# Antibody Fv variants against elongation factor Ts

The target is elongation factor Ts from the Patescibacteria group.

Target sequence: MVTAQAVKNLREKTGCSMIECKKALEESHGDEAKAMEVLNARGAEIAGKKADRQIKAGLIDSYIHSNGKLGVLLELGCETDFVAKNENFKNLSHEICLQISALNPQDINELLIQPYIKNPQQTIQDLINEAIARIGENIKVGRFARFEIQD

Starting Fv, numbered sequentially along each chain: VH: EVQLVQSGAEVKKPGSSVKVSCKASGGSFSKYPISWVRQAPGQGLEWMGGIIALVDFINYAQKFQGRVTITADESTSTAYMELSSLRSEDTAVYYCARESYSRSGTYIGRASWGQGTLVTVSS VL: NFMLTQPHSVSESPGKTVTISCTRSSGSIGSYPVYWYQQRPGSAPTTVIYRNKYRPSGVPDRFSGSIDSSSNSASLTISGLKTEDEADYYCQSYDYSTKDEVFGGGTKLTVL

Predicted structure:
């Protein structure tokens, strides 16, 4: 039914705890795809509970495309400097920079509802909620800018 | 809107490699995914992988990991798919396709397909 | 990993309605968007339904898509069948964990 290997596989893909992954697989009768749906819904719930926490730290990230003709600057906020240096937080900021590069959202609200280019089944809000649940701090997109030199 | 034109048919020997090109005209090439799908004679469609050149993102189907290389040349608006260590079961028509989004960012799916490139692998 | 299962063939007369099913083996069909492609003989595929039920520009409204959670399946429905609708039809969805796109095996529609 639910094997140790299935739990390990789900943990490697999601970054959730062994206990959470096991529970999700048990709820889903061993179906990994349904277990991921369960974990995603829990992530959104957890993120909602943290949404009012104050943003006191963060990082400035950037992406310059290799041809030199497209650039993005992003402010991504979190609660503490400890999280601002966390690899999962830095990876999130990079992914949001790539998203802004590709789909050119006009403001934060548009960005948050966009399908994530690497997995169109999620929105950017879903991606952020996942990170909030995993890291345990509120995370918010701040300012961003996109520049493109037109051909 | 965007037209995709692929390179011509090829006949290859087992063990060799093939590189199929897919040139986009009439639009921005780099910011939308270009995917590769093949179809063996009398068989269904099989996804091979894709590339979003603007963000340097490449994704390969697990079945082809290690044999397929997908690249793009933004200066010529051309994507490439190279399949190595060819076998007779790799005989297929290889398609490229361009993904599309609405102005509001809603994913529309594959808006344009290339005409296909027949690759025949025979001894 | 999951599979999308389609009937191998269906046939129906001009003017009638046909429904082609696409059953997902694992994960909820409604949690992953389904796409439908038409491929006429000798031609590249074209998209007829995206995101379960929407039509690209130029696709007639007699093509419709739907989801049935109870059977964990998607359906492509073609009403007012025309001889030009004779083609192979493929469904496609996503594997969330691997990011792989997965096609159904295809359904040959014959219009008698």
């Amino acid at each position: 039914m639910v094997t140790a290997q299935a739990v390990k596989n789900l943990r490697e893909k999601t970054g959730c705890s062994m206990i959470e992954c096991k529970k999700a697989l048990e709820e889903s009768h061993g179906d990994e795809a349904k277990a991921m749906e369960v974990l995603n819904a829990r992530g959104a719930e957890i993120a909602g509970k943290k949404a009012d926490r104050q943003i006191k730290a963060g990082l400035i990230d950037s992406y310059i495309h290799s041809n030199g003709k497209l650039g993005v600057l992003l402010e991504l906020g979190c609660e503490t400097d400890f999280v601002a240096k966390n690899e999962n937080f830095k990876n999130l900021s990079h992914e949001i920079c790539l998203q802004i590069s590709a789909l050119n959202p006009q403001d934060i609200n548009e960005l948050l509802i966009q399908p994530y280019i690497k997995n169109p089944q999620q929105t950017i809000q879903d991606l952020i909620n996942e990170a909030i649940a995993r890291i345990g701090e509120n995370i918010k997109v701040g300012r961003f800018a996109r520049f493109e030199i037109q051909d | 809107e965007v037209q995709l034109v692929q390179s011509g048919a090829e006949v290859k020997k087992p063990g060799s490699s093939v590189k199929v090109s897919c040139k986009a005209s009439g639009g921005s090439f780099s910011k939308y995914p270009i995917s590769w799908v093949r179809q063996a004679p009398g068989q269904g469609l099989e996804w091979m992988g894709g590339i979003i050149a603007l963000v340097d993102f490449i994704n390969y189907a697990q079945k082809f990991q290690g044999r397929v290389t997908i690249t793009a040349d933004e200066s010529t608006s051309t994507a490439y798919m190279e399949l190595s260590s060819l076998r007779s079961e790799d005989t297929a028509v290889y398609y490229c396709a361009r993904e599309s989004y609405s102005r509001s960012g809603t994913y529309i799916g594959r808006a344009s397909w290339g005409q296909g490139t027949l690759v025949t692998v025979s001894s | 990993n999951f599979m999308l299962t389609q009937p191998h063939s269906v046939s129906e007369s001009p003017g009638k309605t046909v429904t082609i099913s696409c059953t997902r083996s694992s994960g909820s069909i409604g949690s992953y968007p389904v796409y439908w492609y038409q491929q006429r003989p000798g031609s590249a595929p074209t998209t007829v339904i995206y995101r379960n039920k929407y039509r690209p520009s130029g696709v007639p409204d007699r093509f419709s898509g739907s989801i049935d959670s109870s059977s964990n399946s998607a359906s492509l429905t073609i009403s007012g069948l025309k001889t030009e609708d004779e083609a192979d039809y493929y469904c496609q969805s996503y594997d969330y964990s691997t990011k792989d796109e997965v096609f159904g095996g295809g359904t040959k529609l014959t219009v008698l």

All structures and binding outcomes here are computed predictions, and none has been checked by experiment.

## CDR-H2 and the VL loops

VH V55F + VL P33Q is predicted to make the binder more potent than the starting design. VH F55 keeps the valine's contact with target L98 but gives up target I117. VL Q33 lies against target Q121 as the proline does, and adds hydrogen bonds to that residue and to the backbone of target P120. Unlike proline, glutamine can donate hydrogen bonds, which may help here, although neither edit is tested alone.

Elsewhere, VH K31, Y32 and P33 gain contact with target A102, L103 and I117, respectively, while VL Y32 leaves target Q121 and VL Y96 leaves target Q122. Both edits are carried forward.

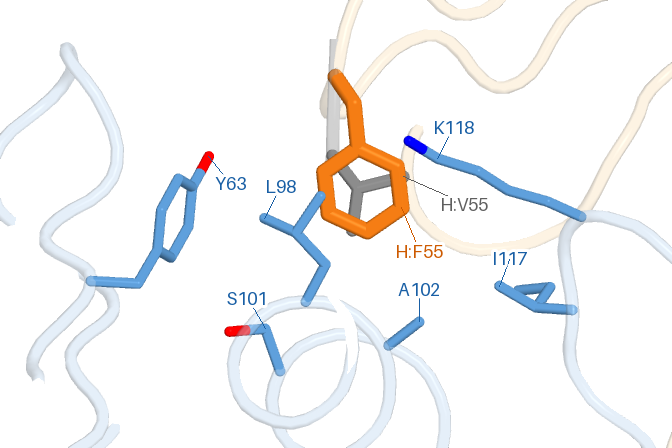
VH V55F, with the old side chain in gray, the new one in orange, and target residues including L98, I117 and K118 in blue. Throughout, dashed lines are the polar contacts of just the one model drawn; the text goes by what most predictions agree on, which may be fewer bonds.

With VH F57D + VH Y101N, the complex is expected to form far less readily than with the best design so far. Before the edits, VH F57 rests on target K118 and VH Y101 on target L103; afterward, the Fv cannot be placed reliably. Aspartate might seem a natural partner for lysine, but a ring against the lysine's hydrocarbon stem may be worth more. Neither edit is kept.

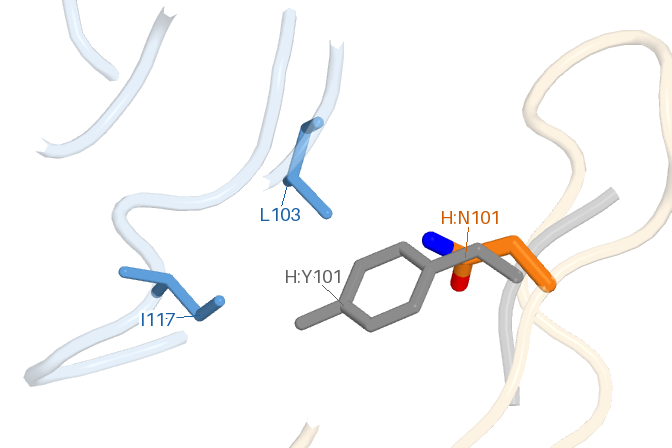
VH Y101N near target L103 and I117, with the variant laid onto the earlier design's pose.

VH I52W + VL Y96W sends predicted binding sharply down from the best design so far. VH I52 normally sits against target I117 and K118, and VL Y96 against target M36. The variant has no dependable binding geometry and is dropped. Tryptophan preserves hydrophobic character but may be too bulky at one or both sites.

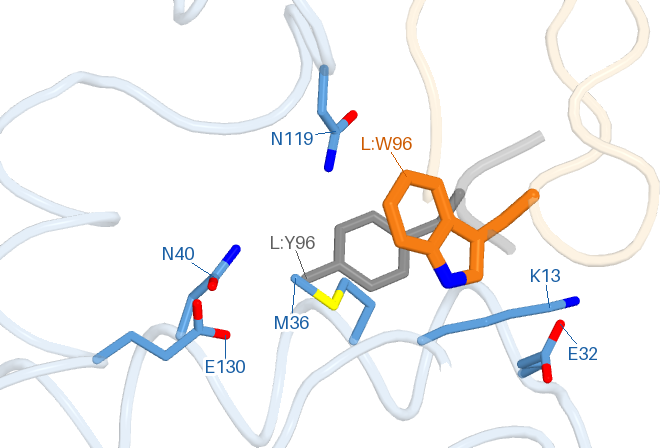
VL Y96W among target residues including K13, E32 and M36.

Relative to the best design so far, VL G27K + VL S97R makes the modelled interaction weaker. The backbone of VL G27 originally hydrogen-bonds to target D31, while VL S97 bonds to target K13 and touches target M36. Neither new residue holds a steady contact, and target E37 loses its hydrogen bonds to VL S28 and its packing with VL S31. Replacing glycine may reshape the loop, and arginine may be repelled by target K13. The pair is discarded.

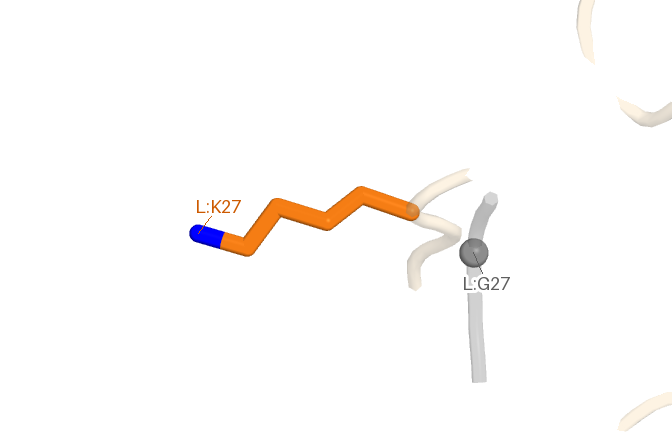
VL G27K, with the old binder laid onto the new pose and no target residue close enough to draw.

## The surface around target L98, L103 and K118

VH Y32A + VH F55Y is predicted to leave the binder far less potent than the best design so far. The original rings meet two leucines, VH Y32 at target L103 and VH F55 at target L98. Alanine removes most of one packing surface, and tyrosine may push a hydroxyl into nonpolar surroundings at the other. No credible pose emerges to check either idea, and both edits are set aside.

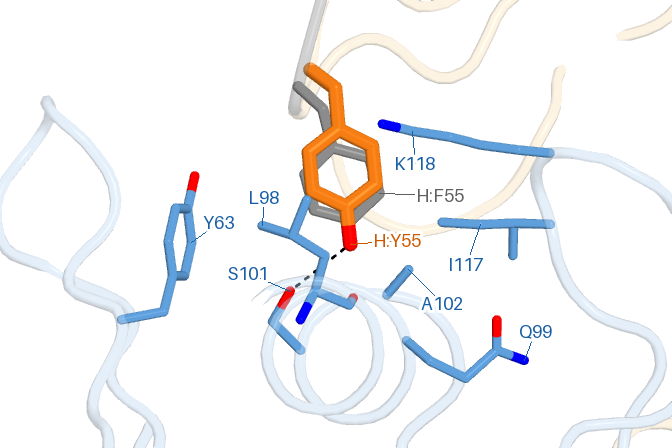
VH F55Y beside target residues including Y63, L98 and I117.

Upon VH F57V + VL Y96L, the modelled complex forms much less readily than with the best design so far. Smaller aliphatic groups replace the rings that cover target K118 and M36, respectively, and the Fv's placement becomes uncertain. Hydrophobicity alone appears insufficient at one or both positions, so the rings stay.

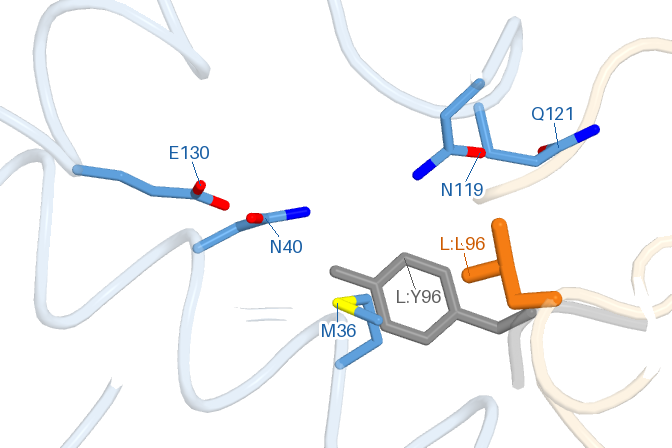
VL Y96L near target residues including M36, N119 and Q121.

VH K31L + VH Y101W brings computed binding far below that of the best design so far. VH K31 touches target A102 and forms a salt bridge with target E148, despite the like charge of nearby target R146. Leucine cannot keep that bridge, and tryptophan may fit target L103 less well than VH Y101 does. The variant yields no trustworthy pose and is not retained.

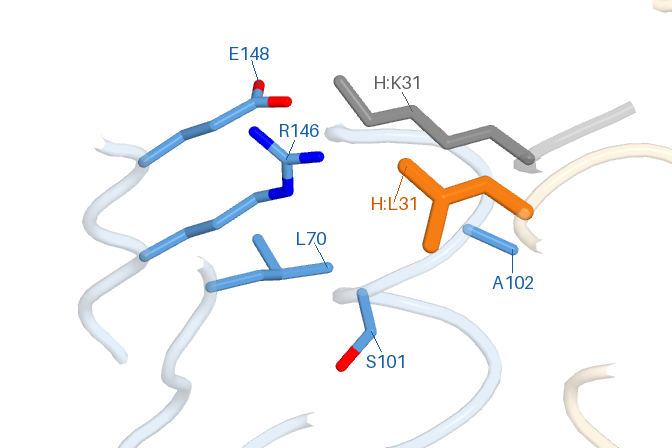
VH K31L with target residues including A102, R146 and E148.

Compared with the best design so far, VH Y32E + VH F57L makes the predicted interaction much weaker. Glutamate puts a charge where VH Y32 covers the nonpolar target L103, and leucine removes the flat face that VH F57 presents to target K118. Either could be costly, but the new contacts cannot be assigned with confidence. Both edits are dropped.

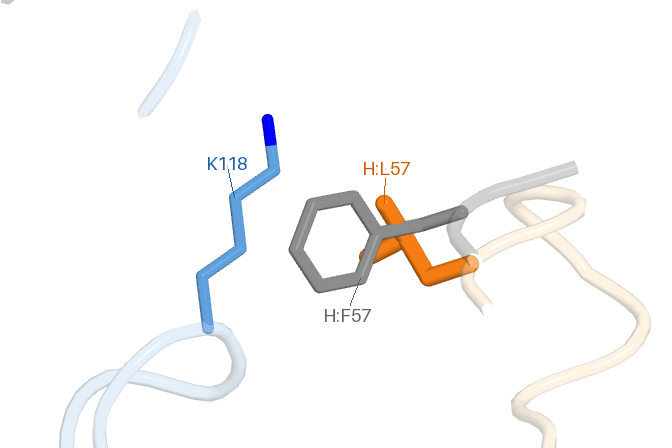
VH F57L next to target K118.

VH F55W + VH Y101E is expected to render the binder much less potent than the best design so far. The contacts of VH F55 with target L98 and VH Y101 with target L103 give way to an unresolved binding mode. The larger ring may crowd its site, while glutamate is a poor chemical match for leucine. Neither edit is adopted.

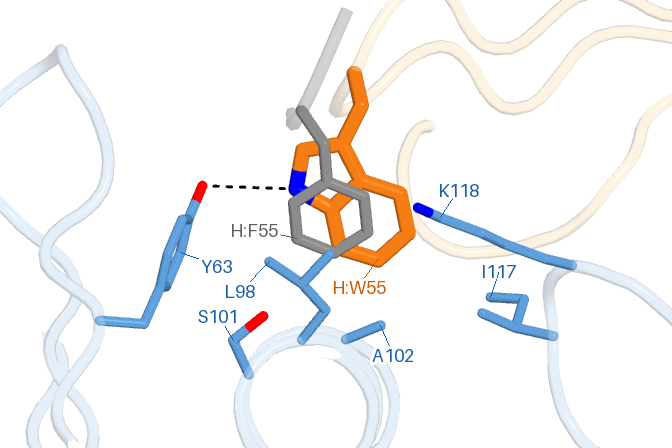
VH F55W among target residues including Y63, L98 and K118.

## The polar edge at target E37 and K13

With VL S26K + VL S28N, the complex is predicted to form less readily than with the best design so far. VL S26 only grazes target D31 and A33, and lysine finds no lasting partner there. VL S28 hydrogen-bonds to target E37 through both backbone and side chain, whereas asparagine hardly reaches it. VL Y32 also loses its hold on target E37, although VH Y101 gains contact with target I117. The disrupted bonding around the glutamate is the likely cost, and both serines stay.

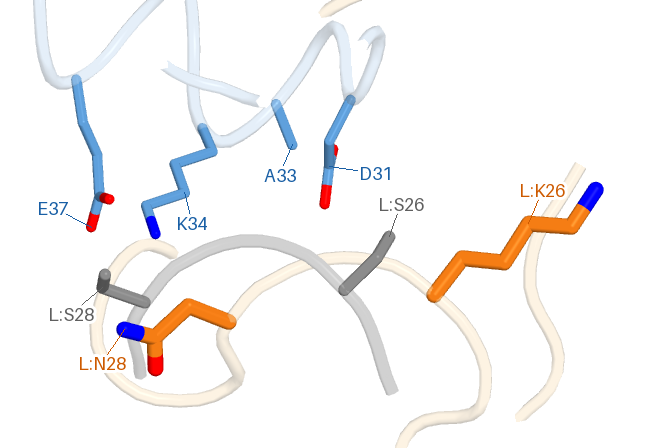
VL S26K + VL S28N near target D31, A33, K34 and E37.

VH I52M + VL S31G lowers predicted binding steeply against the best design so far. Flexible methionine replaces the branched side chain lying on target I117 and K118, and glycine removes a serine that hydrogen-bonds to target E37. Both changes could loosen the fit, but no reliable structure shows how. The variant is discarded.

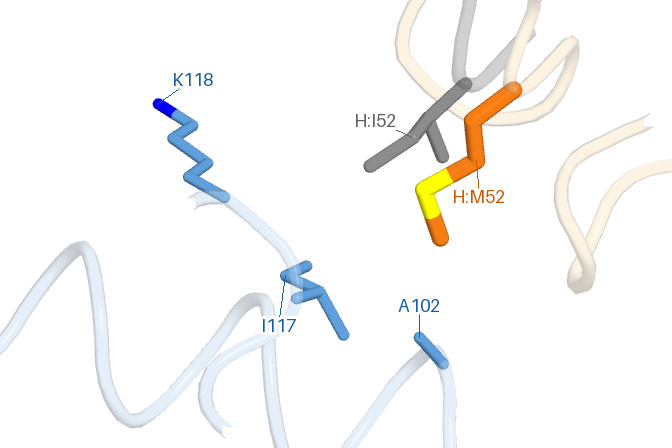
VH I52M beside target A102, I117 and K118.

Relative to the best design so far, VH N59W + VL S97E makes the computed interaction far weaker. VH W59 only brushes target K118, just as the asparagine does. VL E97 still touches target K13 but lacks the serine's hydrogen bond to it and its contact with target M36, and no salt bridge appears despite the opposite charges. These modest changes do not fully explain so large a drop. Neither edit is kept.

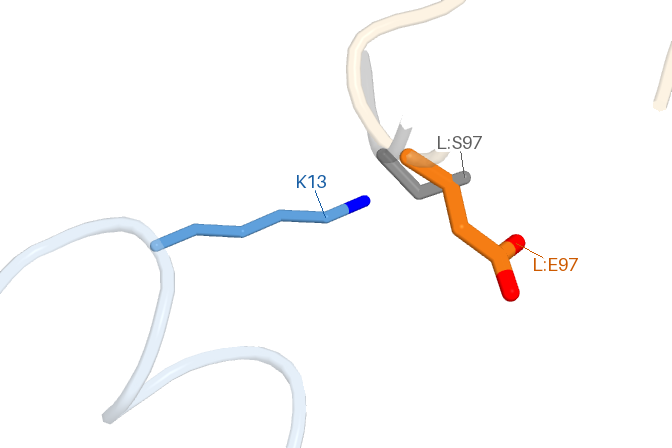
VL S97E next to target K13, with the old binder laid onto the new pose.

## CDR-H3 and its neighboring loops

VH Y107G + VL K99H is predicted to make the binder more potent than the best design so far. Glycine gives up the packing of VH Y107 on target P115 and P120. VL K99 has no steady partner at this stage, whereas histidine lies against target N119 and hydrogen-bonds to it. The backbone of VH S104 also gains a hydrogen bond to target Q114, and VL Y96 now touches and bonds to target E32.

Glycine may let CDR-H3 settle differently, and the compact histidine may suit an amide partner better than a mobile lysine does. Their contributions cannot be separated, and both edits are carried forward.

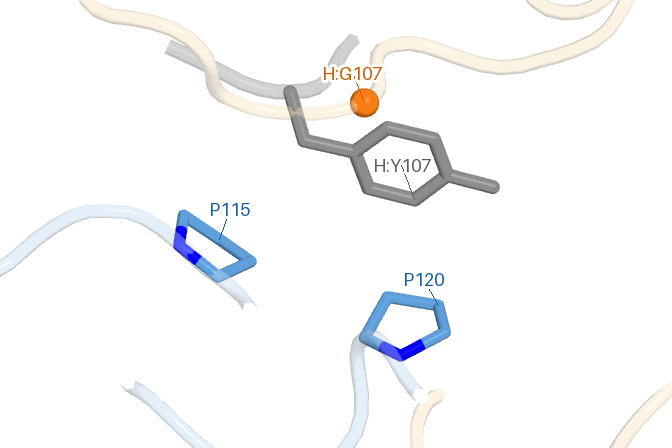
VH Y107G beside target P115 and P120.

Upon VH G105F + VL Y32F, the complex is expected to form far less readily than with the updated best design so far. VH G105 skims target L103, Q114 and P115, where a ring may not fit. Phenylalanine at VL 32 lacks the hydroxyl that lets tyrosine bond to target E37. No convincing pose distinguishes these possible costs, and the pair is dropped.

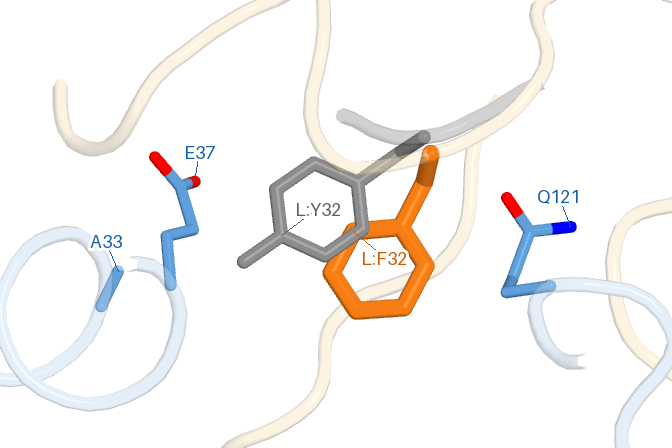
VL Y32F near target A33, E37 and Q121, with the variant laid onto the earlier design's pose.

VH F57I + VL S31R takes modelled binding far below that of the best design so far. The edits remove the ring on target K118 and the small hydrogen-bond donor at target E37, leaving the Fv without a well-defined placement. Arginine could pair with glutamate in principle, but may be too long for a site that serine already reaches. Neither edit is retained.

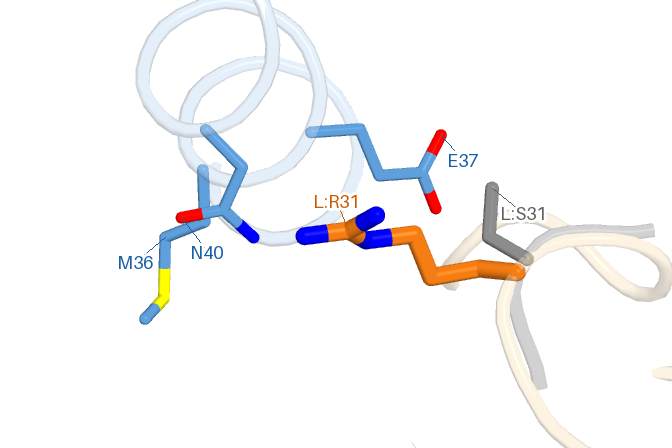
VL S31R near target M36, E37 and N40, with the variant laid onto the earlier design's pose.

## The whole interface

The best design overall carries VH V55F + VH Y107G + VL P33Q + VL K99H. It is predicted to bind far better than the starting Fv, with moderate confidence in the modelled interface.

Final sequence: VH: EVQLVQSGAEVKKPGSSVKVSCKASGGSFSKYPISWVRQAPGQGLEWMGGIIALFDFINYAQKFQGRVTITADESTSTAYMELSSLRSEDTAVYYCARESYSRSGTGIGRASWGQGTLVTVSS VL: NFMLTQPHSVSESPGKTVTISCTRSSGSIGSYQVYWYQQRPGSAPTTVIYRNKYRPSGVPDRFSGSIDSSSNSASLTISGLKTEDEADYYCQSYDYSTHDEVFGGGTKLTVL

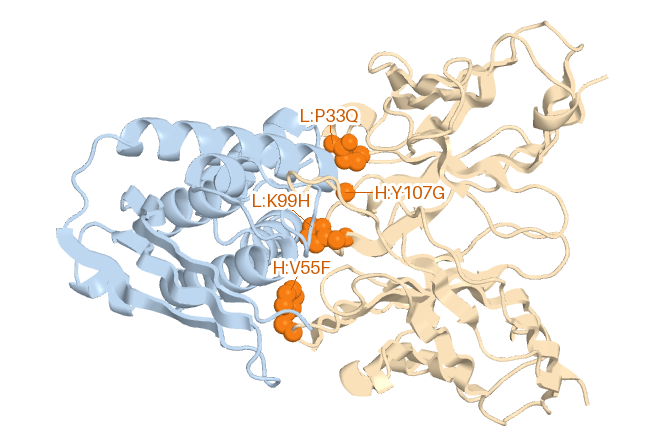
The whole final complex, with the target in pale blue, the binder in pale orange and side chains that differ from the start as orange spheres.

On VH, the predictions favor closely fitted hydrophobic and aromatic side chains: Y32 and Y101 on target L103, P33 and I52 on target I117, F55 on target L98 and K118, and F57 on target K118. VH L54 packs against target L70 and A102 while its backbone bonds to target Y63 and H65. Polar contacts complete this patch, pairing VH K31 with target E148, VH E74 with target H65, and the VH S104 backbone with target Q114. Glycine is acceptable at VH 107, despite the lost packing.

On VL, they favor mostly neutral hydrogen-bonding residues: S28, S31 and Y32 around target E37, Q33 and Y94 at target Q121, Y96 at target E32 and M36, S97 at target K13, and H99 at target N119.

The predictions disfavor variants that remove the rings at VH 32, 57 or 101, enlarge well-packed residues to tryptophan, disturb the donors around target E37, or add a charge merely because an opposite one is nearby. Because every variant combines two edits, these preferences are inferred from pairs and remain unproven for any single position.